Interviewer: The target is a DKNYY family protein from Flavobacterium, possibly one domain of it: MKKLLSLFTFIVLCSCSEDYYENTDGYYQPSSYINPPVWIQGTWKDDKDRIIEFTEDELYYGYPLLPYKSVSSEILDYERYYQTEYNEYRDANVQEAELIDYYSIKYNAVNAPSKKFRFIKLSETKIESTDLMPGIYIRQNY
The starting binder, a 79-residue minibinder, is: DDKEFTFDELFKYTKKRLGLEDDKNEFVLYDKFAEFMYELIQTDKDFLTVDEKDGEYIYKLSEEKLKKISEWFEEWLKK

Modelled complex:
């Protein structure tokens, strides 16, 4: 019961931070879409050298020798495409959930299939991704 | 004769050949193409050359190999 109340409070606080950025030169950029918890921040690598990196306001992920992607860049690229090609504005949908030893992100552009990351903390140096990029990831040295 | 492509150019060419340019699933299709290309690069080290210029990867391959990527990706998607 108390854990669920803390989760609701956390979600409300994270939602309020989305309007932090101001537009420059007529180009809109939100301040952040997500706020990963401190315990997951850093760089993580699995046994296939796949990378997941969390910052205080972003998730980057990728494969060796390919471009990395981030949650915000994916959303912004899709939104900009619709504004440019069709003169339409379409909002993204982002849902975070944080529990003890648990963090998940579900996101999509409007009318697109959603993407979901879900992480379980196994130890201070080991997390498991259960949805996108599934596997065991080891924290990299600082 | 080999040409240089960015990853986005490889993806755009592949979408065009497969008739997937207007697919509302593009948000997910990019992830599948990235997974496919990672598997290809790891499995066949001589298929293409990957260089890095100014923090961006450049993929060097012939147009014939570019067509093969499209054909193999289409087959890969059936998995």
């Amino acid at each position: 019961m108390k854990k669920l109340l803390s989760l609701f409070t956390f979600i409300v606080l994270c939602s309020c931070s989305e309007d932090y950025y101001e537009n420059t030169d007529g180009y809109y950029q939100p301040s952040s879409y997500i706020n990963p918890p401190v315990w997951i921040q850093g760089t993580w690598k699995d046994d296939k050298d796949r990378i997941i990196e969390f910052t205080e306001d972003e998730l980057y992920y990728g494969y060796p020798l390919l471009p990395y992607k981030s949650v915000s860049s994916e959303i912004l690229d899709y939104e900009r495409y619709y504004q440019t090609e069709y003169n339409e504005y379409r909002d993204a949908n982002v849902q975070e959930a944080e529990l003890i030893d648990y963090y998940s992100i579900k996101y999509n552009a409007v009318n697109a299939p959603s993407k979901k990351f879900r992480f379980i903390k196994l130890s201070e140096t080991k997390i498991e991704s259960t949805d996108l990029m599934p596997g065991i990831y080891i924290r990299q040295n600082y | 004769d080999d040409k240089e492509f960015t990853f986005d150019e490889l993806f755009k060419y592949t979408k065009k050949r497969l008739g997937l340019e207007d697919d509302k699933n593009e948000f997910v299709l990019y992830d599948k193409f990235a997974e496919f290309m990672y598997e290809l690069i790891q499995t066949d080290k001589d298929f293409l050359t990957v260089d890095e210029k100014d923090g961006e990867y450049i993929y060097k391959l012939s147009e014939e190999k570019l067509k093969k990527i499209s054909e193999w990706f289409e087959e890969w998607l059936k998995k």
Where do the two meet?

Designer: The heart of the target's site is a loop running Y63, P64, L65, L66, P67, K69: greasy, with a lysine at its end. Around it lie basic K48, R50 and K115, and a helical patch with E74, D77, Y78, Y81 and Y82. On the binder, F7 in helix 1 packs against the target's L66 and P67. Helix 2 brings F27, Y30, D31, E35 and Y38, while V50, Y57 and Y59 reach L65 and L66 from the strands. Structures and binding verdicts here all come from computation; none of it is measured at the bench.

Interviewer: The first step is F27A + E35K, both in helix 2. What do the old residues do?

Designer: F27 packs on the target's E74 and K115 and makes a backbone hydrogen bond to K115; E35 lies against Y63. With both replaced, predicted binding is reduced, so the parent sequence stays. A27 only grazes V110 and N111, K35 has a weak touch on Y63, and the pose shifts. Losing the large aromatic ring probably matters, but the pair can't be separated.

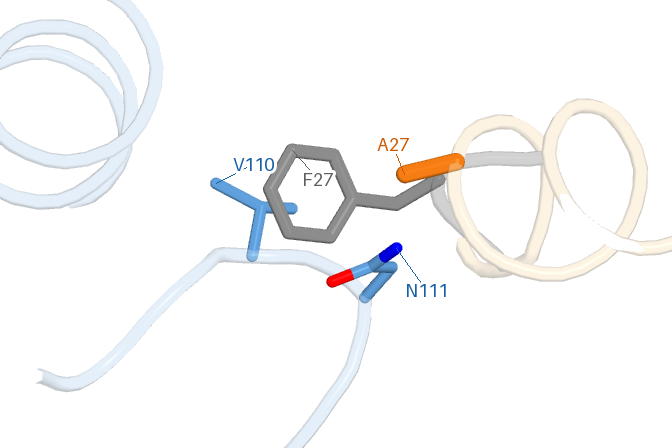
F27A beside the target's V110 and N111, with the old side chain gray, the new one orange and the target's residues blue. Here and below, any dashes link polar atoms that lie close in one sampled model; the text goes by what most predictions agree on, which may be fewer bonds.

Interviewer: Next, F7L + M37K. F7 is in helix 1 and M37 in helix 2.

Designer: F7 covers the target's L66 and P67; M37 has no steady partner. This step is predicted to destabilize the complex severely, and the parent sequence is kept. The model no longer settles on a trustworthy placement, so there are no new contacts to read. A charged lysine near a greasy surface is one possible cause, the smaller side chain at 7 another.

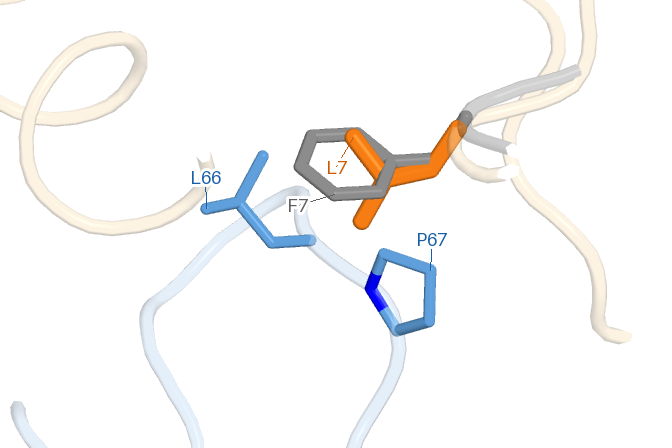
F7L beside the target's L66 and P67.

Interviewer: Then K24P + Y57F, one in a loop and one in strand 3.

Designer: K24 just reaches the target's P113, and Y57 packs on L65 and L66. Predicted binding is improved, and both replacements carry forward. P24 makes a backbone hydrogen bond to Y78, F57 holds the same two leucines, and F27 gains contact with N108 and A112. The ring at 57 seems to do its work without the hydroxyl, though the gain belongs to the pair.

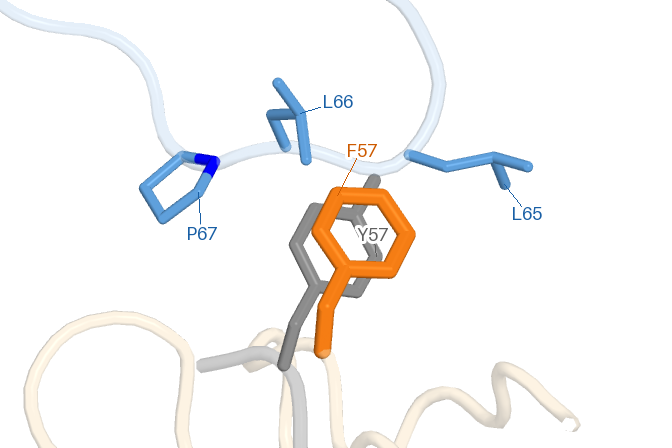
Y57F beside the target's L65, L66 and P67.

Interviewer: E35V comes alone, in helix 2, where E35 packs on the target's Y63. Does a nonpolar side chain do as well there?

Designer: No: predicted binding is reduced, and the glutamate remains. V35 still packs on Y63, but F27 loses Y107, N108 and A112. The direct contact therefore doesn't explain the drop; the loss around F27 may.

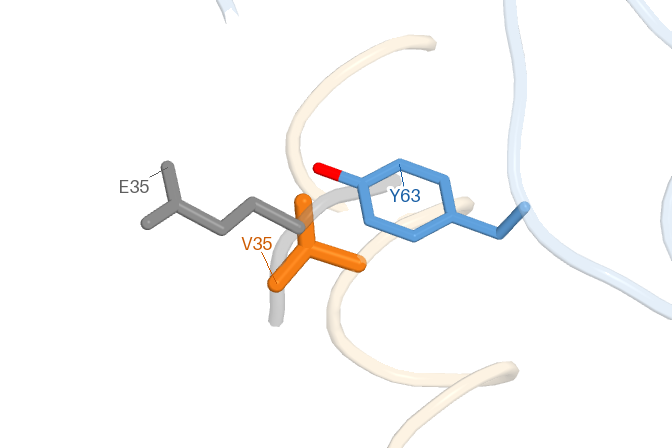
E35V beside the target's Y63.

Interviewer: D22E keeps the charge and lengthens the side chain. What does D22 hold?

Designer: From its loop, it hydrogen-bonds to the target's Y81. Predicted binding is unchanged, and the parent sequence keeps D22. E22 has no steady contact, which suggests that this hydrogen bond contributes little.

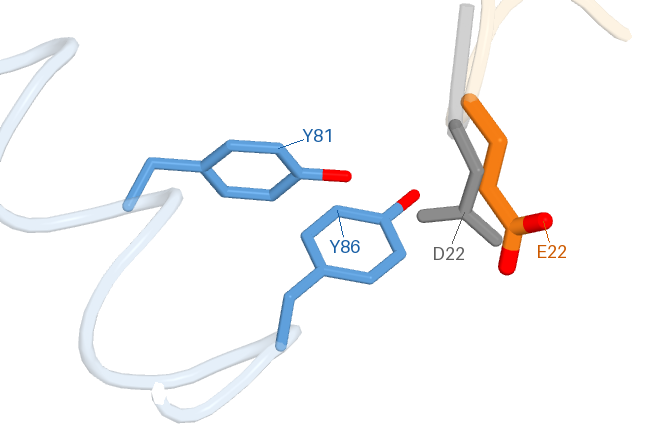
D22E beside the target's Y81 and Y86.

Interviewer: Now D31E + F57V, in helix 2 and strand 3.

Designer: D31 has a salt bridge with the target's K115 and a hydrogen bond to Y61, despite lying close to like-charged E74. F57 packs on L65 and L66. Together the replacements greatly reduce predicted binding, and neither is kept. E31 merely brushes Y61 and M133, V57 has only a slight touch on L65, and the pose shifts. A lost salt bridge and a lost ring both fit the result, with no way to divide the blame.

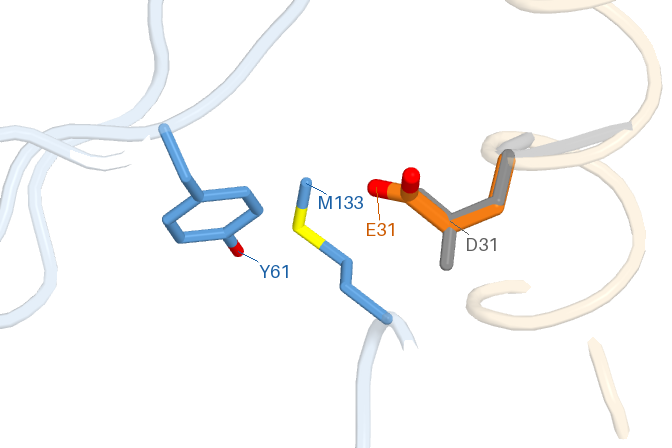
D31E beside the target's Y61 and M133.

Interviewer: A34L is a single replacement in helix 2. A34 packs on the target's Y63.

Designer: Here predicted binding is improved, and L34 joins the parent sequence. The pose shifts: L34 packs on K69, D31 gains a salt bridge with K69, and I41 reaches L66. F27 gives up E74, Y107 and N108 in exchange. The larger nonpolar side chain likely covers more of the target's surface.

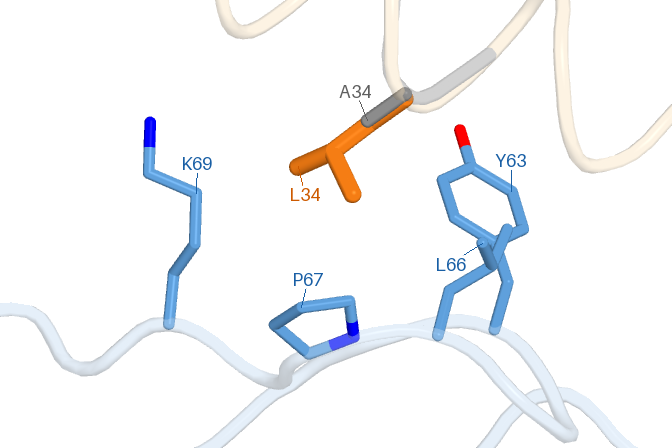
A34L beside the target's Y63, L66, P67 and K69.

Interviewer: D54S + F57V follows, with valine at 57 again. Does D54 touch anything?

Designer: D54, in a loop, has no steady contact, while F57 packs on the target's L65 and L66. The complex is predicted to be strongly destabilized, so both old residues stay. S54 is equally idle; V57 scarcely meets L65, and Y38 loses P64. Since position 54 makes no contact either way, the smaller, non-aromatic side chain at 57 is the likelier cause, though not a proven one.

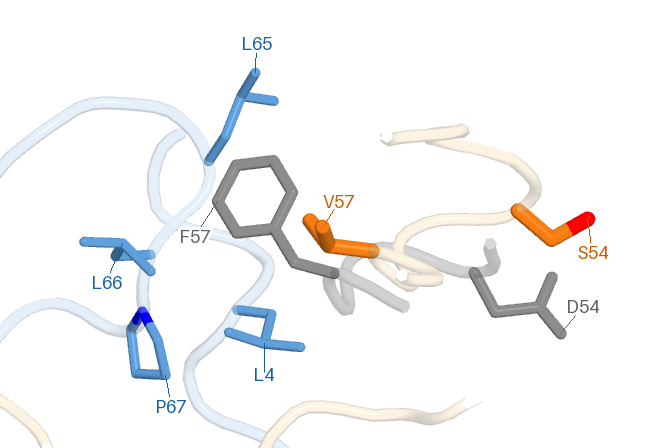
F57V + D54S beside the target's L4, L65, L66 and P67.

Interviewer: Y38R + E56D: what is at stake in helix 2 and strand 3?

Designer: Y38 hydrogen-bonds to the backbone of the target's K48 and packs on Y63 and P64. E56 has no steady contact. Predicted binding is reduced, and the parent sequence is unaltered. R38 keeps only Y63, D56 stays without a partner, the pose shifts, and M37 loses L66. A positive charge is probably unwelcome near basic K48 and R50.

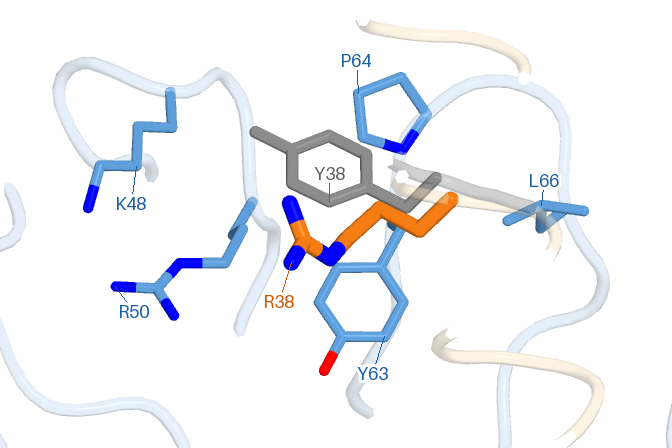
Y38R beside the target's K48, R50, Y63, P64 and L66.

Interviewer: L34K + Y38K puts two lysines into helix 2.

Designer: L34 packs on the target's K69, and Y38 has the contacts just described. This step sharply reduces predicted binding and is dropped. No reliable pose comes out of the model. Like charges facing K69 and K48 would be a reasonable explanation, but the two lysines can't be judged apart.

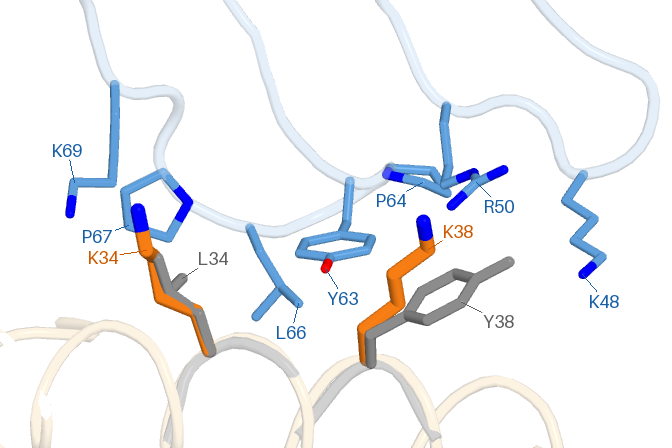
Y38K + L34K beside the target's K48, R50, Y63, P64, L66, P67 and K69.

Interviewer: Next is F7R + F27I, which replaces two phenylalanines.

Designer: F7 packs on the target's L66 and P67; F27 now sits against D77, Y78 and Y81. The pair is predicted to destabilize the complex badly, and both rings are retained. Again the binder has no dependable placement. Arginine is a poor match for the greasy surface under F7, which may be part of the answer; the share due to I27 is unknown.

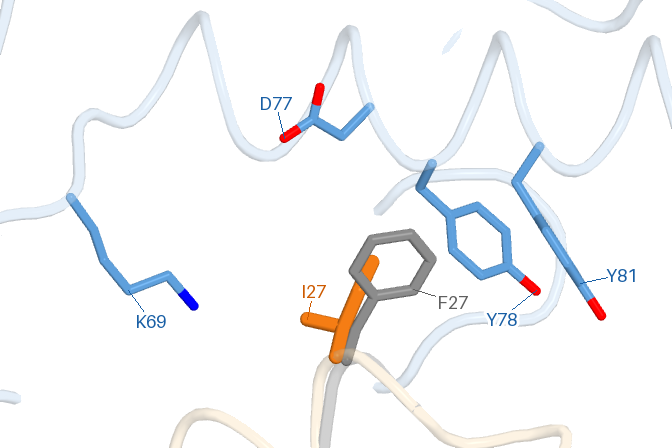
F27I beside the target's K69, D77, Y78 and Y81.

Interviewer: D31K reverses a charge in helix 2, and it stands alone. What surrounds D31?

Designer: The target's K69 and K115, both in salt bridges with it, and E74, a like charge close by. Predicted binding falls steeply, and D31 stays. The model gives no pose to trust. Lysine would probably repel the two target lysines, and the nearness of E74 evidently doesn't make up for that.

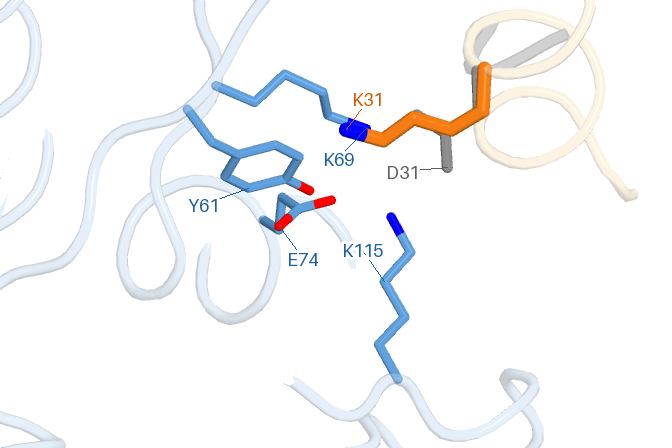
D31K beside the target's Y61, K69, E74 and K115.

Interviewer: Y30W + D54E: a bigger aromatic in helix 2, and a longer acid in the loop.

Designer: Y30 packs on the target's K69, and D54 touches nothing steadily. Predicted binding is reduced, so the parent sequence holds. Yet W30 keeps K69 and adds P67, while E54 is as idle as D54. The contacts don't explain this result.

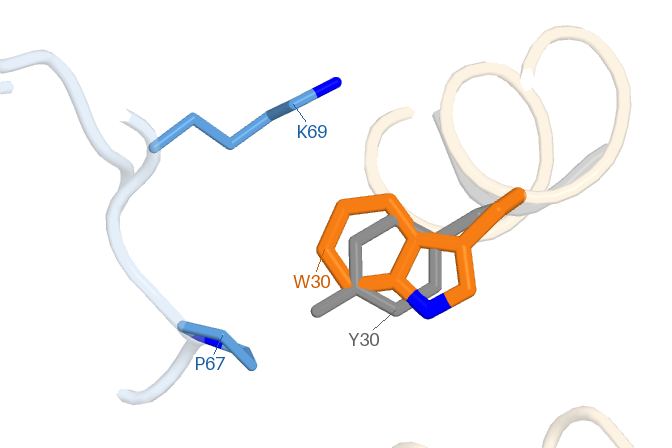
Y30W beside the target's P67 and K69.

Interviewer: E26I + Y38D are both in helix 2. What is given up?

Designer: E26 has no steady contact to lose. Y38 has its hydrogen bond to the backbone of the target's K48 and its packing on Y63 and P64. The step is predicted to stabilize the complex, and both replacements are carried forward. The pose shifts; I26 packs on Y81, and D38 keeps Y63 alone. A negative charge plausibly suits the basic K48 and R50 nearby, but I26 may account for some or all of the gain.

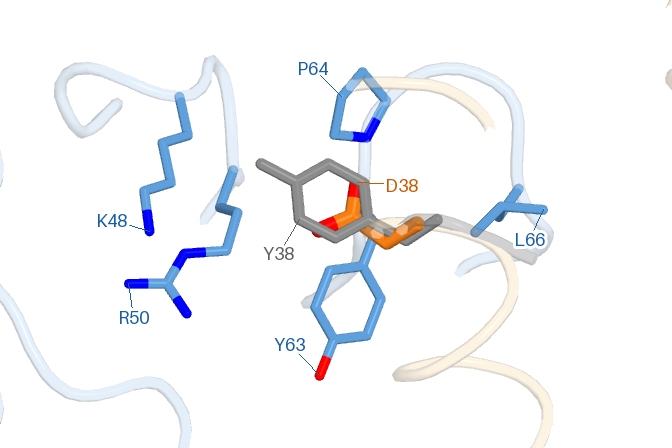
Y38D beside the target's K48, R50, Y63, P64 and L66.

Interviewer: F27Q + L34M, again in helix 2?

Designer: F27 packs on the target's D77, Y78 and Y81, and L34 on Y63 and K69. Predicted binding is greatly reduced, and the parent sequence stands. Q27 has only faint contact with K69, V110 and N111. M34 packs well enough, on L66, P67 and K69, but the pose shifts and I41 loses L66. Swapping an aromatic ring for a polar side chain is the likelier fault, though the pair leaves doubt.

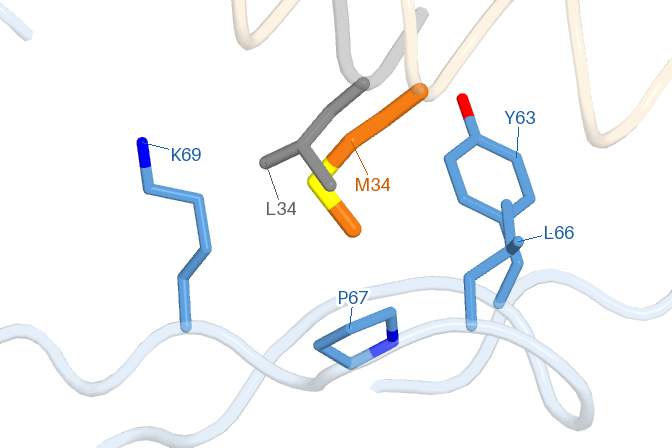
L34M beside the target's Y63, L66, P67 and K69.

Interviewer: F57L + Y59L puts two leucines in strand 3.

Designer: F57 packs on the target's L65 and L66. Y59 packs on L66 and hydrogen-bonds to the backbone of L65. The complex is predicted to be much less stable, and neither leucine is kept. L57 still covers both target leucines, but L59 has no steady contact, even as D38 gains a salt bridge with R50. Leucine can't replace the hydrogen bond from Y59, which may be the main loss.

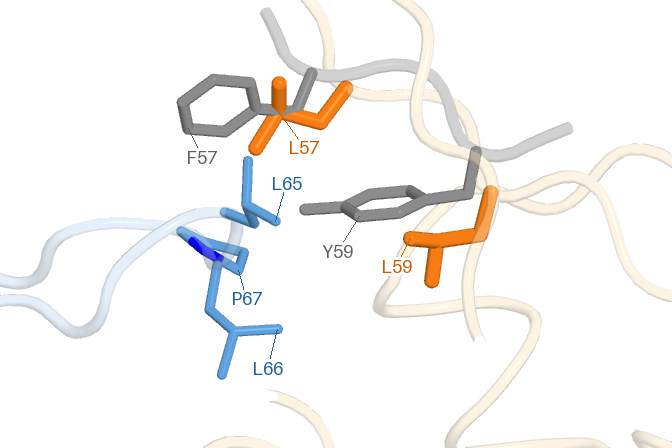
F57L + Y59L beside the target's L65, L66 and P67.

Interviewer: D31R + I41S, with a positive charge at 31 once more?

Designer: D31 bridges the target's K69 and K115 near E74, and I41 packs on L66. Predicted binding drops sharply, and both old residues remain. No believable pose emerges. Charge repulsion at 31 fits, as with lysine, while the small polar serine may also cost contact with L66.

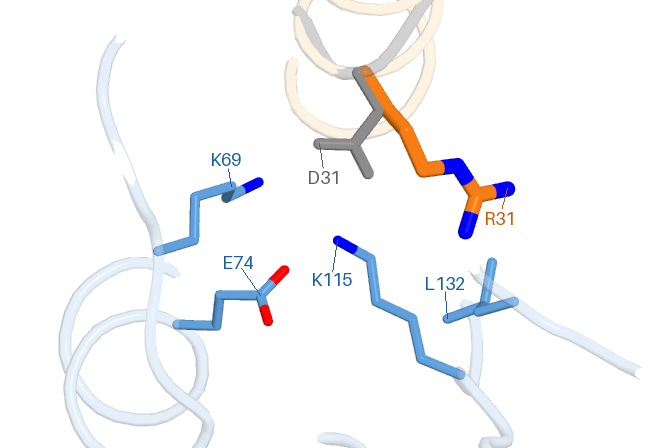
D31R beside the target's K69, E74, K115 and L132.

Interviewer: And D31Q + Y59W, which removes the charge at 31 and enlarges the ring at 59?

Designer: The old residues have the same roles: salt bridges from D31, and packing plus a hydrogen bond from Y59. The pair is predicted to destabilize the complex strongly, and the parent sequence is unchanged. Q31 hydrogen-bonds to the target's Y61, Y63 and K115, and W59 packs on L65 and L66. But the salt bridges and the bond to L65's backbone are gone, and the pose shifts. Neutral hydrogen bonds apparently don't replace the charge pairing, though W59 may share the blame.

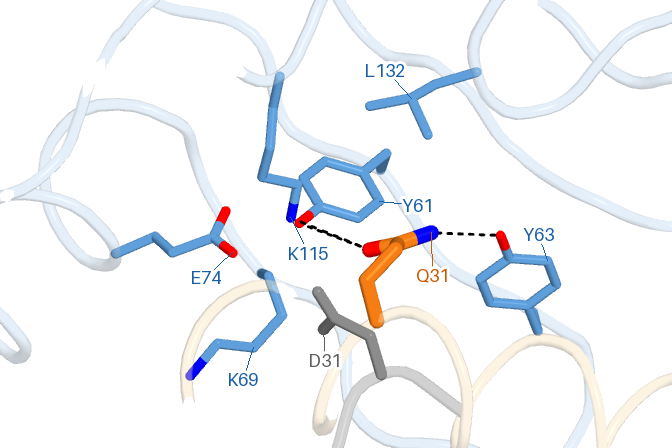
D31Q beside the target's Y61, Y63, K69, E74, K115 and L132.

Interviewer: So which design stands at the end?

Designer: The one carrying K24P, Y57F, A34L, E26I and Y38D. Its predicted binding is far better than the start's, and its modelled interface is confident. Whether it binds in reality is unknown.
The final sequence is: DDKEFTFDELFKYTKKRLGLEDDPNIFVLYDKFLEFMDELIQTDKDFLTVDEKDGEFIYKLSEEKLKKISEWFEEWLKK

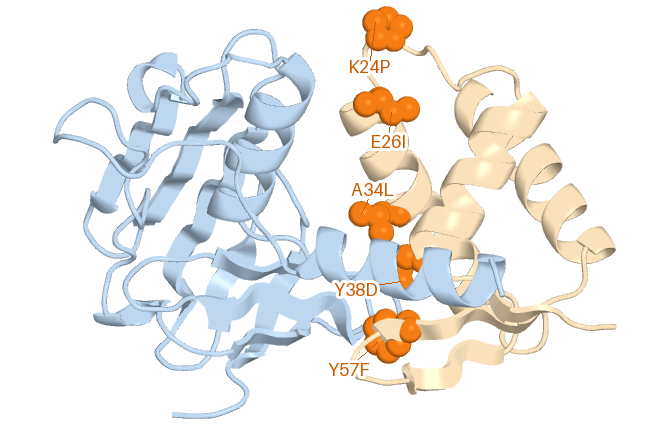
The whole complex, target pale blue and binder pale orange, with the side chains that differ from the start as orange spheres.

Interviewer: What does this target want from a binder?

Designer: The predictions favor a greasy, largely aromatic surface against L65, L66 and P67. F7, F57 and Y59 supply it, with V50, M37 and I41 alongside. At 57, phenylalanine serves well, and both steps with valine fare badly. Y59 offers packing and a hydrogen bond together, and neither leucine nor tryptophan holds up there, though always in company with another replacement.

At 31, aspartate is the clearest preference: it pairs with the target's K69 and K115, and lysine alone is enough to undo the complex. Arginine, glutamine and even glutamate also fail, each beside a second replacement. At 27, a phenylalanine ring is favored over alanine, isoleucine or glutamine, with the same caution. At 34, leucine beats alanine on its own evidence.

At 38, near K48 and R50, an acid looks suitable and positive charges look poor, but the aspartate arrives together with I26, so its own worth is unsettled. E35 is better left alone, for reasons the direct contact doesn't show. Above all, the predictions advise against placing positive charge beside the target's lysines, or trimming the rings that cover its leucines.